The antibody Fv in this run covered a patch of a peptidylprolyl isomerase made of strands, a little helix and several loops, a surface that mixes aromatic and aliphatic side chains with polar ones.

Target sequence: MGVPQLDGLEVVVLAEGTGTRETKRGDQIEVHYTGTLLDGTKFDSSRDPNRGDPLAFKVGSGQVIKGWDEGLLGMKVGEKRKLTISPELAYGNQAVGPIIKANSTLVFDTELVNIK

Starting Fv: VH: DVQLQESGPSLVKPSQTLSLTCSVTGDSTGGYDPSWIRKFPGNRLEYMGYVLFFGSTYYNPSLKSRISITRDTSKNQYYLDLNSVTTEDTATYYCANFDLDYWGQGTLVTVSA VL: DIVLTQSPATLSVTPGNSVSLSCRASQSVDNGLHWYQQKSHESPRLLIKYASTLESGIPSRFSGSGSGTDFTLSINSVETEDFGMYFCQQSYGAFFTFGGGTKLEIK

Modelled complex:
């Protein structure tokens, strides 16, 4: 079980992945996501019609918010996770755009598409 | 520590598009979602905008029709395009991390005929 | 937009004296107010984050106070290296803004 343990991060496995390889720090990965506030208000999705491509990044390396860098470790391709991320592991006391207010908890439904 | 570096032309003619690149390097922390800021002659700072690692963009309303900020996550580079420049866009342009505690050294762009 | 008004625009001081710089927000920014120093030909340097937290490496003669709409940067016993521009910046609103700056100069 590669689900990370960290105060302020809740990880729920929504669907199991396949194979034996799990994401580790420094891996280049591709992820689909949908982000919402706790109340369900959507602020972004990689699956929106004008997007479609998964987000590619190096996990565990500071290219994304801390809750992603920790919450997406130990994933197998095809695995889906719901991440509930406290403000301290996201944007803290800073507003981001018109929807994410200061001190917001963020929720991400994620799917690991690929480990390169 | 994150390191940011601006690059691009130092002279742009009126009515053209100013295009700059922010290259983000260094280990692990805080390098996502860099911002663009400019400093005018006379020491006024203006926050221009940013793009989030997951793609959403947010722009200063005073620049909204002229500004575009884009990213290439595979190169960890962020791009500023400012269209239809005038001499009033002469400024030193900075990129900085989202928390604004790491800044590039800045690049002076002069808009002159 | 959240407007930050800094006063005074220019502050002349003899080294060794103490000063306070004011930043007023047009609406509450909670503690989401930060202070920067910028000397000639340098990039801005973060001094104080979240109203009162001193950034690592910044001398203890700098301090910040306030919340909501009224904020103060204090410099106890100004040194010659402290002359330059000082800016406040808010990160609470949907879009970040800077104050107009206070120039600290030798009297």
């Amino acid at each position: 079980m590669g689900v990370p343990q960290l105060d302020g991060l809740e990880v729920v496995v929504l669907a199991e992945g396949t194979g034996t390889r799990e994401t580790k720090r420094g891996d280049q990965i591709e992820v689909h996501y949908t982000g919402t506030l706790l109340d369900g208000t959507k602020f972004d999705s990689s699956r929106d019609p004008n997007r479609g491509d998964p987000l590619a990044f190096k996990v565990g390396s500071g290219q994304v918010i801390k809750g992603w860098d920790e919450g997406l470790l130990g994933m197998k391709v095809g695995e889906k996770r719901k991440l509930t991320i406290s403000p301290e592991l996201a944007y803290g006391n800073q507003a981001v755009g018109p929807i994410i207010k200061a001190n917001s908890t963020l929720v991400f439904d994620t799917e690991l598409v690929n480990i390169k | 520590d994150v390191q940011l570096q601006e690059s691009g032309p130092s002279l742009v003619k009126p009515s053209q598009t100013l295009s700059l690149t922010c290259s983000v390097t260094g280990d692990s922390t805080g390098g996502y979602d860099p911002s663009w800021i400019r400093k005018f002659p006379g020491n006024r700072l203006e926050y221009m905008g940013y793009v989030l690692f997951f793609g959403s963009t947010y722009y200063n309303p005073s620049l909204k029709s002229r500004i575009s900020i884009t990213r290439d996550t595979s190169k960890n580079q962020y791009y500023l395009d400012l269209n239809s420049v005038t001499t009033e866009d002469t400024a030193t342009y900075y990129c900085a991390n989202f928390d604004l505690d790491y800044w590039g050294q800045g690049t002076l762009v002069t808009v002159s005929a | 937009d959240i407007v930050l008004t800094q006063s005074p625009a220019t502050l002349s001081v003899t080294p060794g004296n103490s000063v306070s710089l004011s930043c007023r927000a047009s609406q509450s920014v909670d503690n989401g107010l930060h202070w920067y120093q910028q000397k000639s030909h340098e990039s801005p340097r973060l001094l104080i984050k979240y109203a009162s937290t001193l950034e690592s490496g910044i001398p203890s003669r700098f301090s910040g106070s306030g919340s909501g709409t009224d904020f103060t940067l204090s410099i106890n016993s100004v040194e010659t290296e402290d002359f330059g521009m000082y800016f406040c910046q808010q990160s609470y609103g949907a879009f970040f803004t800077f104050g107009g700056g206070t120039k600290l100069e030798i009297k």

Heavy- and light-chain residues are prefixed H: and L:, target residues have no prefix, and numbering is sequential along each chain. All structures and effects were computed, and none was measured by experiment. Each mutant was built on and compared with the template, the best design up to that point.

## Mutant 1: H:D33→E

H:D33→E, in CDR-H1, left predicted affinity about the same. Glutamate kept the aspartate's hydrogen bond to Y91 and also packed against that residue. However, H:Y32 lost contact with V64 and I65, and H:Y50 with V96, which may have cancelled any gain. The template was retained.

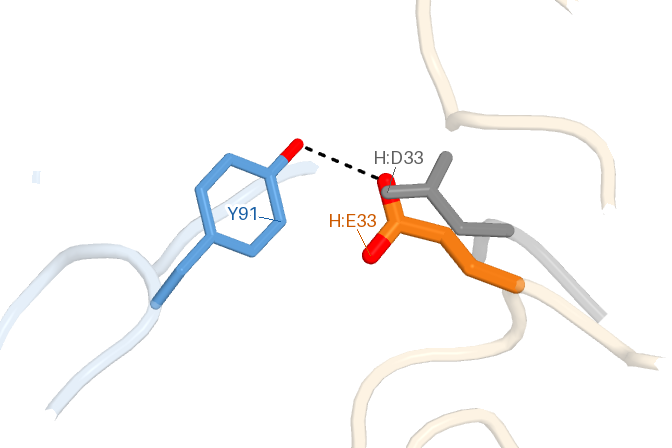
H:D33→E beside Y91, with the old side chain gray, the new one orange and target residues blue. The close-ups each come from a single predicted structure, whose polar contacts are dashed; the text counts only contacts that most of the models share.

## Mutant 2: H:D33→R

H:D33→R was predicted to weaken binding severely, and no reliable pose emerged. Either acid could accept a hydrogen bond from Y91, whereas arginine is a bulky, positive donor and probably suited the site poorly.

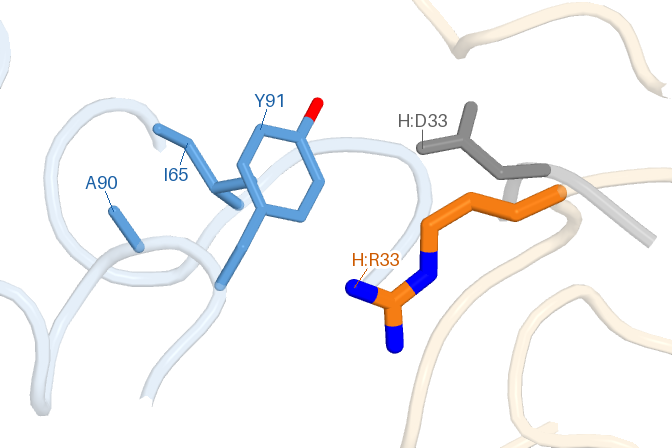
H:D33→R with I65, A90 and Y91.

## Mutant 3: H:D99→N

Predicted affinity was essentially unchanged by H:D99→N in CDR-H3, and it was not adopted. Both side chains only grazed Q94, so the charge apparently mattered little.

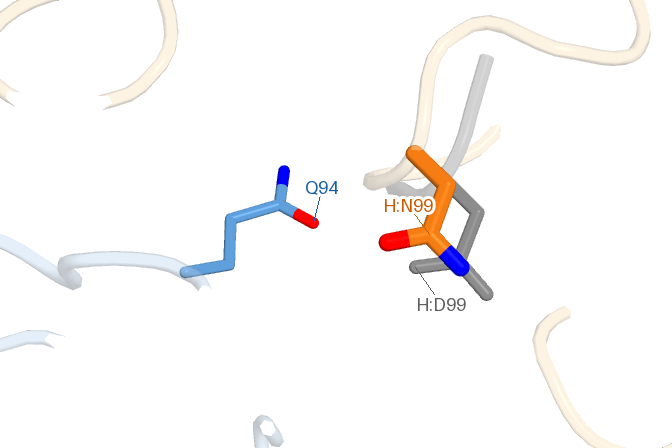
H:D99→N with Q94.

## Mutant 4: H:F53→M and H:S56→H

Together, H:F53→M and H:S56→H in CDR-H2 were predicted to destabilize the complex. Methionine kept the phenylalanine's contacts with V64, I65 and W68 but missed L55. Histidine preserved the serine's hydrogen bond to D44 and added one to R51, while the intervening H:F54 left F43 and D44 for W68. Disturbed aromatic packing may have outweighed the polar gain.

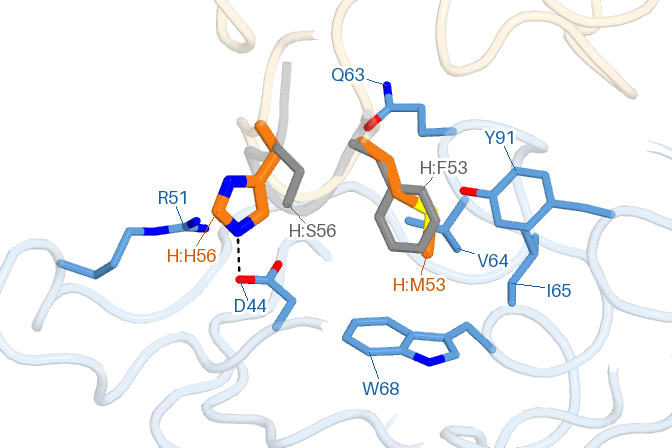
H:F53→M and H:S56→H with D44, R51, V64, I65 and W68.

## Mutant 5: H:G55→W

With H:G55→W, predicted affinity was lower. Glycine had lain at the fringe of D44 and R51. Tryptophan packed on L55, and an unfavorable approach between framework H:R71 and R51 disappeared. These contacts do not explain the loss; the CDR-H2 turn may need glycine's backbone freedom.

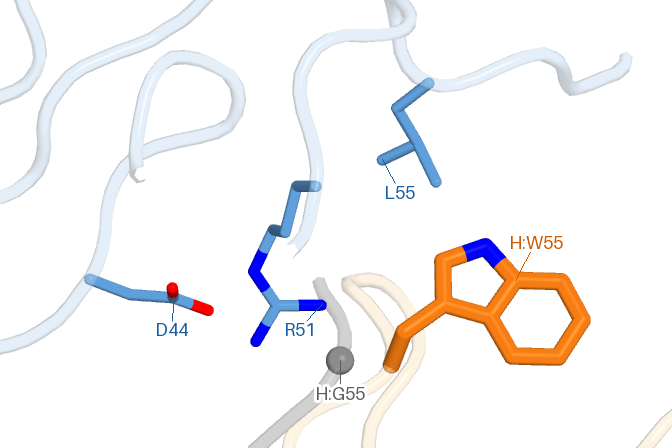
H:G55→W with D44, R51 and L55.

## Mutant 6: H:G31→A and H:G55→L

Combining H:G31→A and H:G55→L lowered predicted affinity sharply. Alanine lost the glycine's faint contact with G62, and leucine merely brushed R51. Although new contacts formed elsewhere, hydrogen bonds from the H:F54 backbone to R51 and from H:T73 to the A56 backbone broke. Replacing either glycine could have shifted the loops.

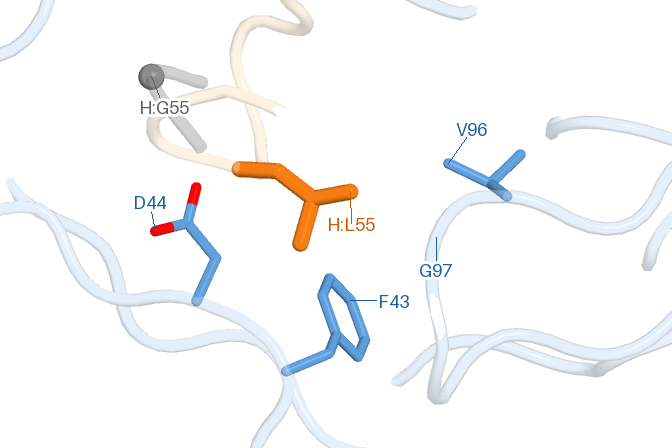
H:G55→L with F43, D44, V96 and G97, the old binder overlaid on the new pose.

## Mutant 7: H:S28→G and L:G32→H

H:S28→G and L:G32→H were jointly predicted to strengthen binding. Heavy-chain position 28 stayed marginal to S61 and G62. In CDR-L1, where glycine had hardly reached N93, histidine hydrogen-bonded to its side chain and backbone, and L:N31 gave up its own bond there. L:S91 also gained hydrogen bonds to Q94. A better polar match to this loop is plausible, though neither substitution was tested alone. Both entered the template.

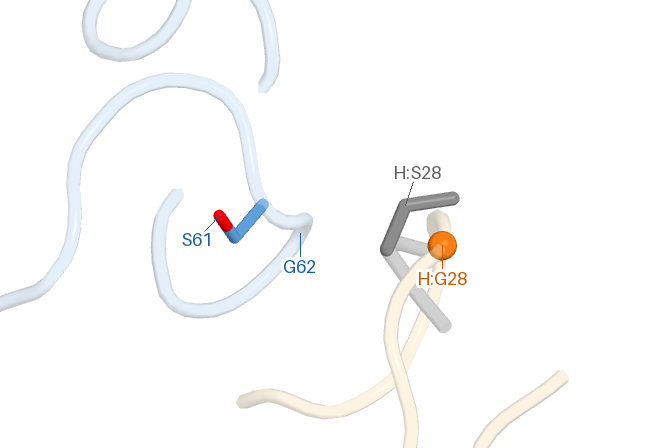
H:S28→G with S61 and G62.

## Mutant 8: H:Y50→S and L:A94→T

Predicted affinity fell with H:Y50→S and L:A94→T. The tyrosine in CDR-H2 had hydrogen-bonded to the G97 backbone, but the much shorter serine made no lasting contact. In CDR-L3, threonine extended the alanine's packing from G97 to P98, which apparently did not compensate.

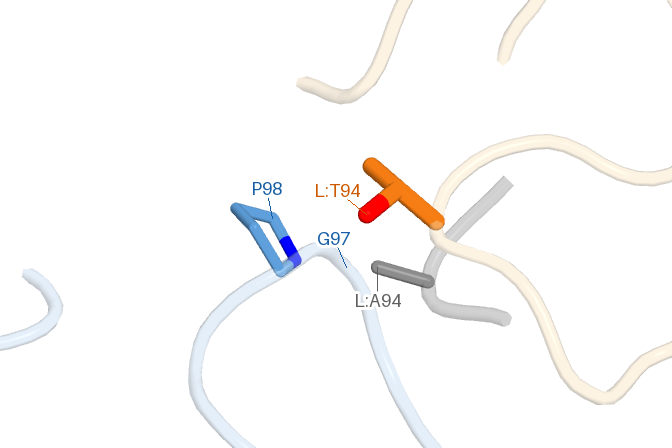
L:A94→T with G97 and P98, the old binder superposed on the new pose.

## Mutant 9: H:F54→W

H:F54→W made little difference to predicted affinity. Tryptophan retained the backbone hydrogen bonds to Y33 and R51 and the packing on Y33, F43 and D44, and further reached Y91, I100 and F108. The contacts do not show why filling more of this aromatic pocket brought no gain. The template kept phenylalanine.

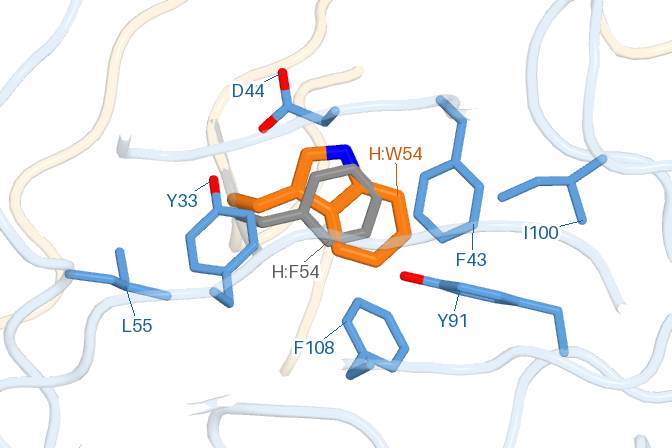
H:F54→W among Y33, F43, D44, Y91, I100 and F108.

## Mutant 10: H:F53→P and H:F54→R

The pair H:F53→P and H:F54→R was predicted to destabilize the complex greatly, leaving no trustworthy pose. One ring had rested on V64, I65, W68 and Y91, the other on Y33, F43 and D44. Proline restricts the backbone and arginine brings charge to a largely nonpolar pocket, so either could be responsible.

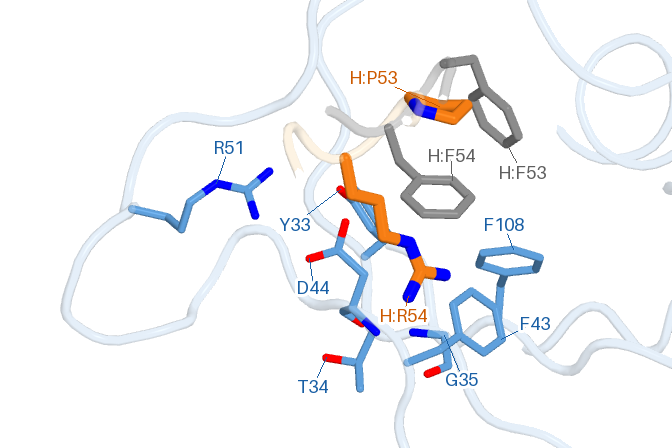
H:F53→P and H:F54→R with Y33, F43, D44 and R51, the mutant overlaid on the template's pose.

## Mutant 11: H:Y32→N and L:H32→Y

Predicted affinity was far lower with H:Y32→N and L:H32→Y, and the complex could not be modelled with confidence. The substitutions removed both the ring lying on Q63, V64 and I65 and the histidine bonded to N93, so their effects could not be separated.

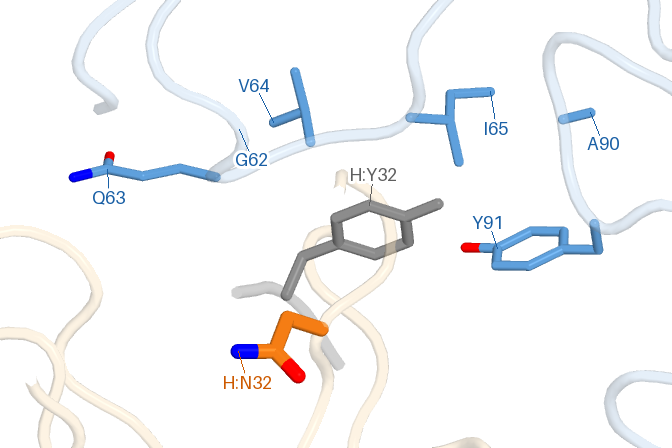
H:Y32→N with Q63, V64, I65 and Y91.

## Mutant 12: H:F98→V and H:D99→F

H:F98→V with H:D99→F was predicted to stabilize the complex. This moved the CDR-H3 ring along by one position. H:F98 had packed on Q94 and V96, and valine only skimmed V96. The aspartate had made no persistent contact, but H:F99 packed on Y91 and Q94. L:Y50 also regained N93. The ring may be better placed at 99, and both substitutions were carried forward.

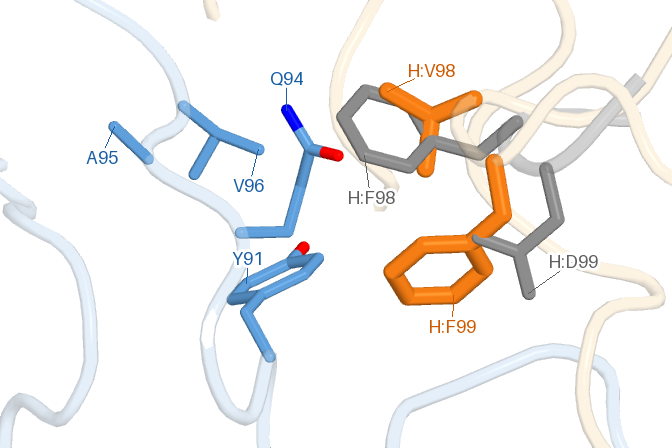
H:F98→V and H:D99→F with Y91, Q94, A95 and V96.

## Mutant 13: H:F54→D and L:F96→Y

A steep drop in predicted affinity followed H:F54→D and L:F96→Y, with no dependable pose. L:F96 had been peripheral to Q94 and A95. The likelier cause, though not isolated, was replacing the ring against Y33 and F43 with a small acid next to the like-charged D44.

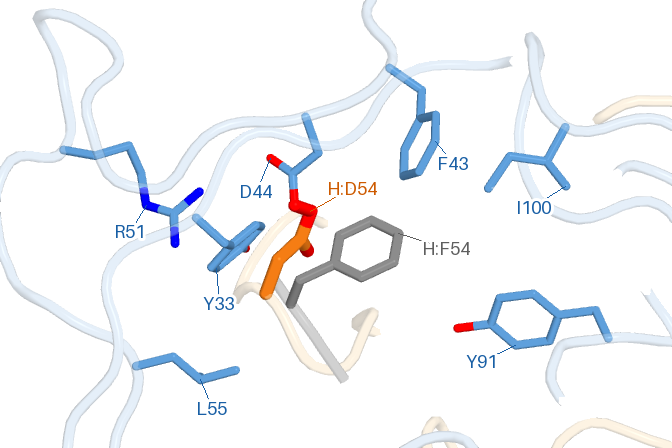
H:F54→D with Y33, F43, D44 and R51.

## Mutant 14: H:L52→V and H:S56→K

H:L52→V and H:S56→K were predicted to weaken binding. The shorter valine lost the leucine's firm contact with V96. Lysine lay against D44 without the serine's hydrogen bond, so opposite charge did not guarantee a polar interaction. H:F53 also lost L55, and H:V98 replaced H:F99 against Y91, suggesting a wider shift.

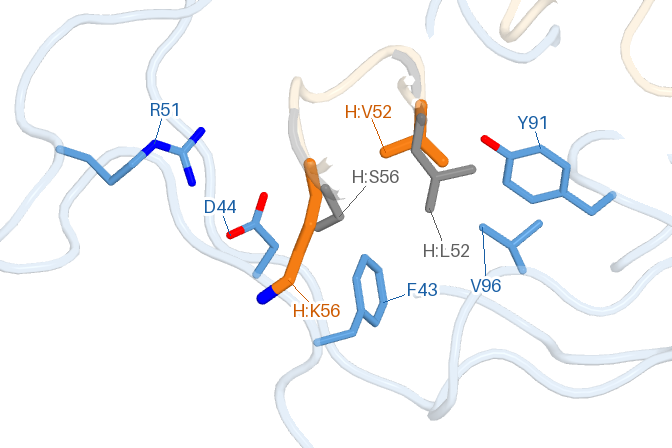
H:L52→V and H:S56→K with D44, R51, Y91 and V96.

## Mutant 15: H:D33→A and H:S56→H

With H:D33→A and H:S56→H, predicted affinity was much lower and the pose uncertain. The original residues had hydrogen-bonded to Y91 and D44, respectively. Histidine had managed the D44 bond in mutant 4, which points tentatively to the missing acid at 33.

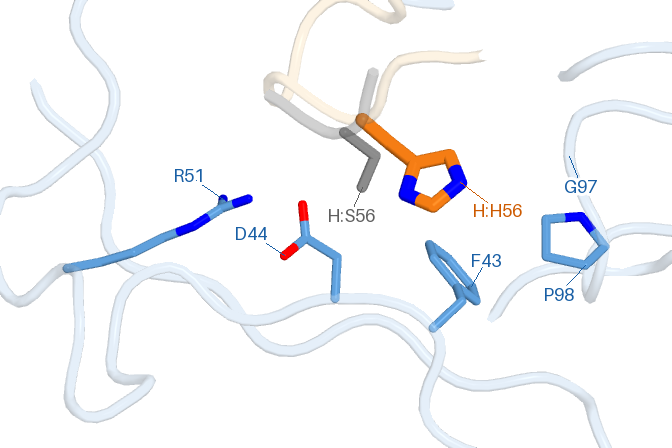
H:S56→H with F43, D44, R51, G97 and P98.

## Mutant 16: H:F53→M

On its own, H:F53→M was predicted to weaken binding greatly. Methionine held V64, I65 and W68 but lost L55 and Y91, while H:F54 picked up W68 and Y91. A flexible chain probably filled this hydrophobic patch less well than a broad ring, consistent with mutant 4.

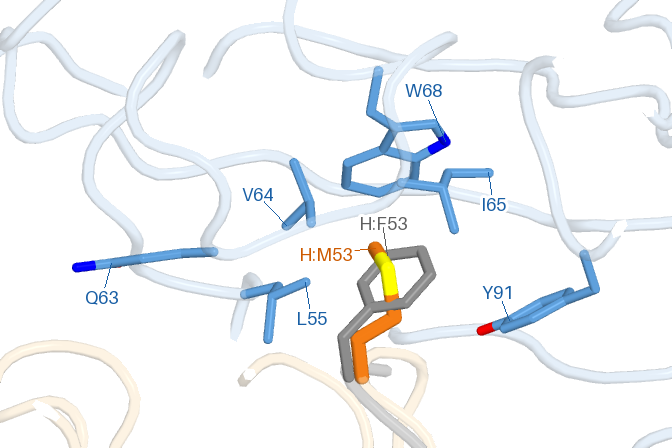
H:F53→M with L55, V64, I65, W68 and Y91.

## Mutant 17: H:F54→W

On the current template, H:F54→W gave higher predicted affinity. Tryptophan kept the packing on Y33, F43 and D44 and added Y91 and I100, although the hydrogen bonds from its backbone to Y33 and from H:S56 to D44 were lost. This substitution had been neutral in mutant 9, so its benefit seemed to depend on the altered CDR-H3. It joined the template.

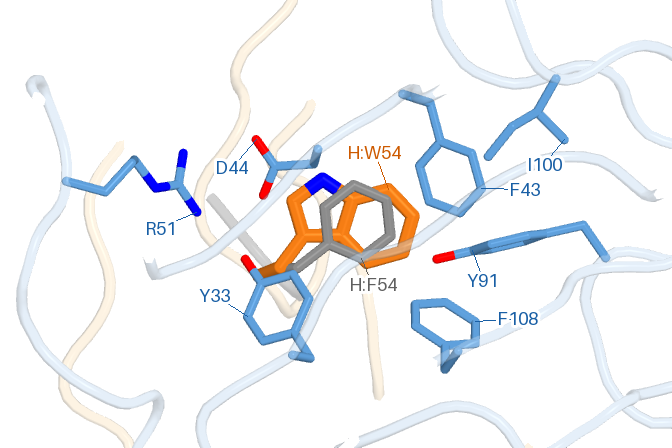
H:F54→W with Y33, F43, D44, R51, Y91 and I100.

## Mutant 18: H:V98→F and L:F95→L

H:V98→F and L:F95→L lowered predicted affinity. The restored ring packed on Y91, Q94 and V96, far more than valine had, and hydrogen bonds to D44 appeared, though L:Y50 lost N93. Neither residue at light-chain position 95 held the target. The contacts offer no clear explanation; packing within the antibody may have suffered.

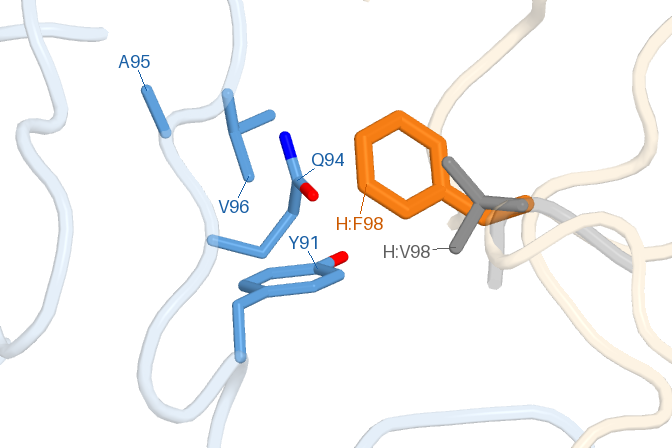
H:V98→F with Y91, Q94, A95 and V96.

## What the target favors

Mutant 17 was the best design, with a confidently modelled interface and much higher predicted affinity than the start. It carried H:S28→G, H:F54→W, H:F98→V, H:D99→F and L:G32→H.

Final Fv: VH: DVQLQESGPSLVKPSQTLSLTCSVTGDGTGGYDPSWIRKFPGNRLEYMGYVLFWGSTYYNPSLKSRISITRDTSKNQYYLDLNSVTTEDTATYYCANVFLDYWGQGTLVTVSA VL: DIVLTQSPATLSVTPGNSVSLSCRASQSVDNHLHWYQQKSHESPRLLIKYASTLESGIPSRFSGSGSGTDFTLSINSVETEDFGMYFCQQSYGAFFTFGGGTKLEIK

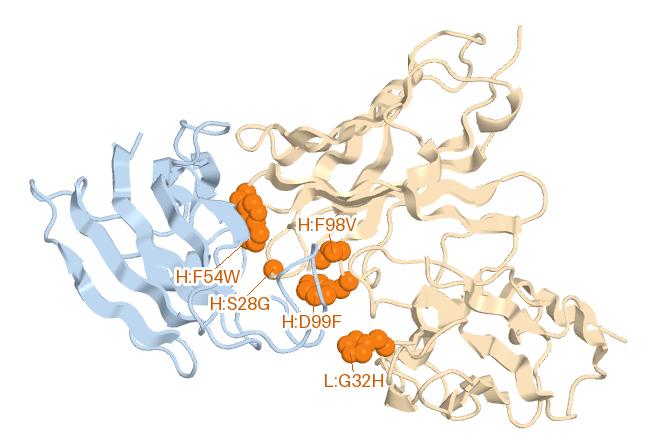
The final complex, with the target pale blue, the binder pale orange and side chains that differ from the start as orange spheres.

The predictions favored an aromatic core: phenylalanine at H:53 against L55, V64, I65 and W68, and a large ring at H:54 in the pocket lined by Y33 and F43. Tryptophan was preferred there once CDR-H3 carried H:V98 and H:F99. They also favored an acid at H:33 to hydrogen-bond with Y91, and glycine at H:55.

Around that core, the evidence came from paired substitutions and was less certain. It supported H:Y32 over Q63 to I65, H:L52 on V96, H:Y50 reaching the G97 backbone, and L:H32 beside N93, although that histidine only packed there in the final model.

The predictions argued against methionine at H:53, charge at H:54, arginine at H:33 and bulk at H:55. Extra contacts alone did not reliably raise predicted affinity, and a neutral substitution was worth retesting after the surrounding loops had changed.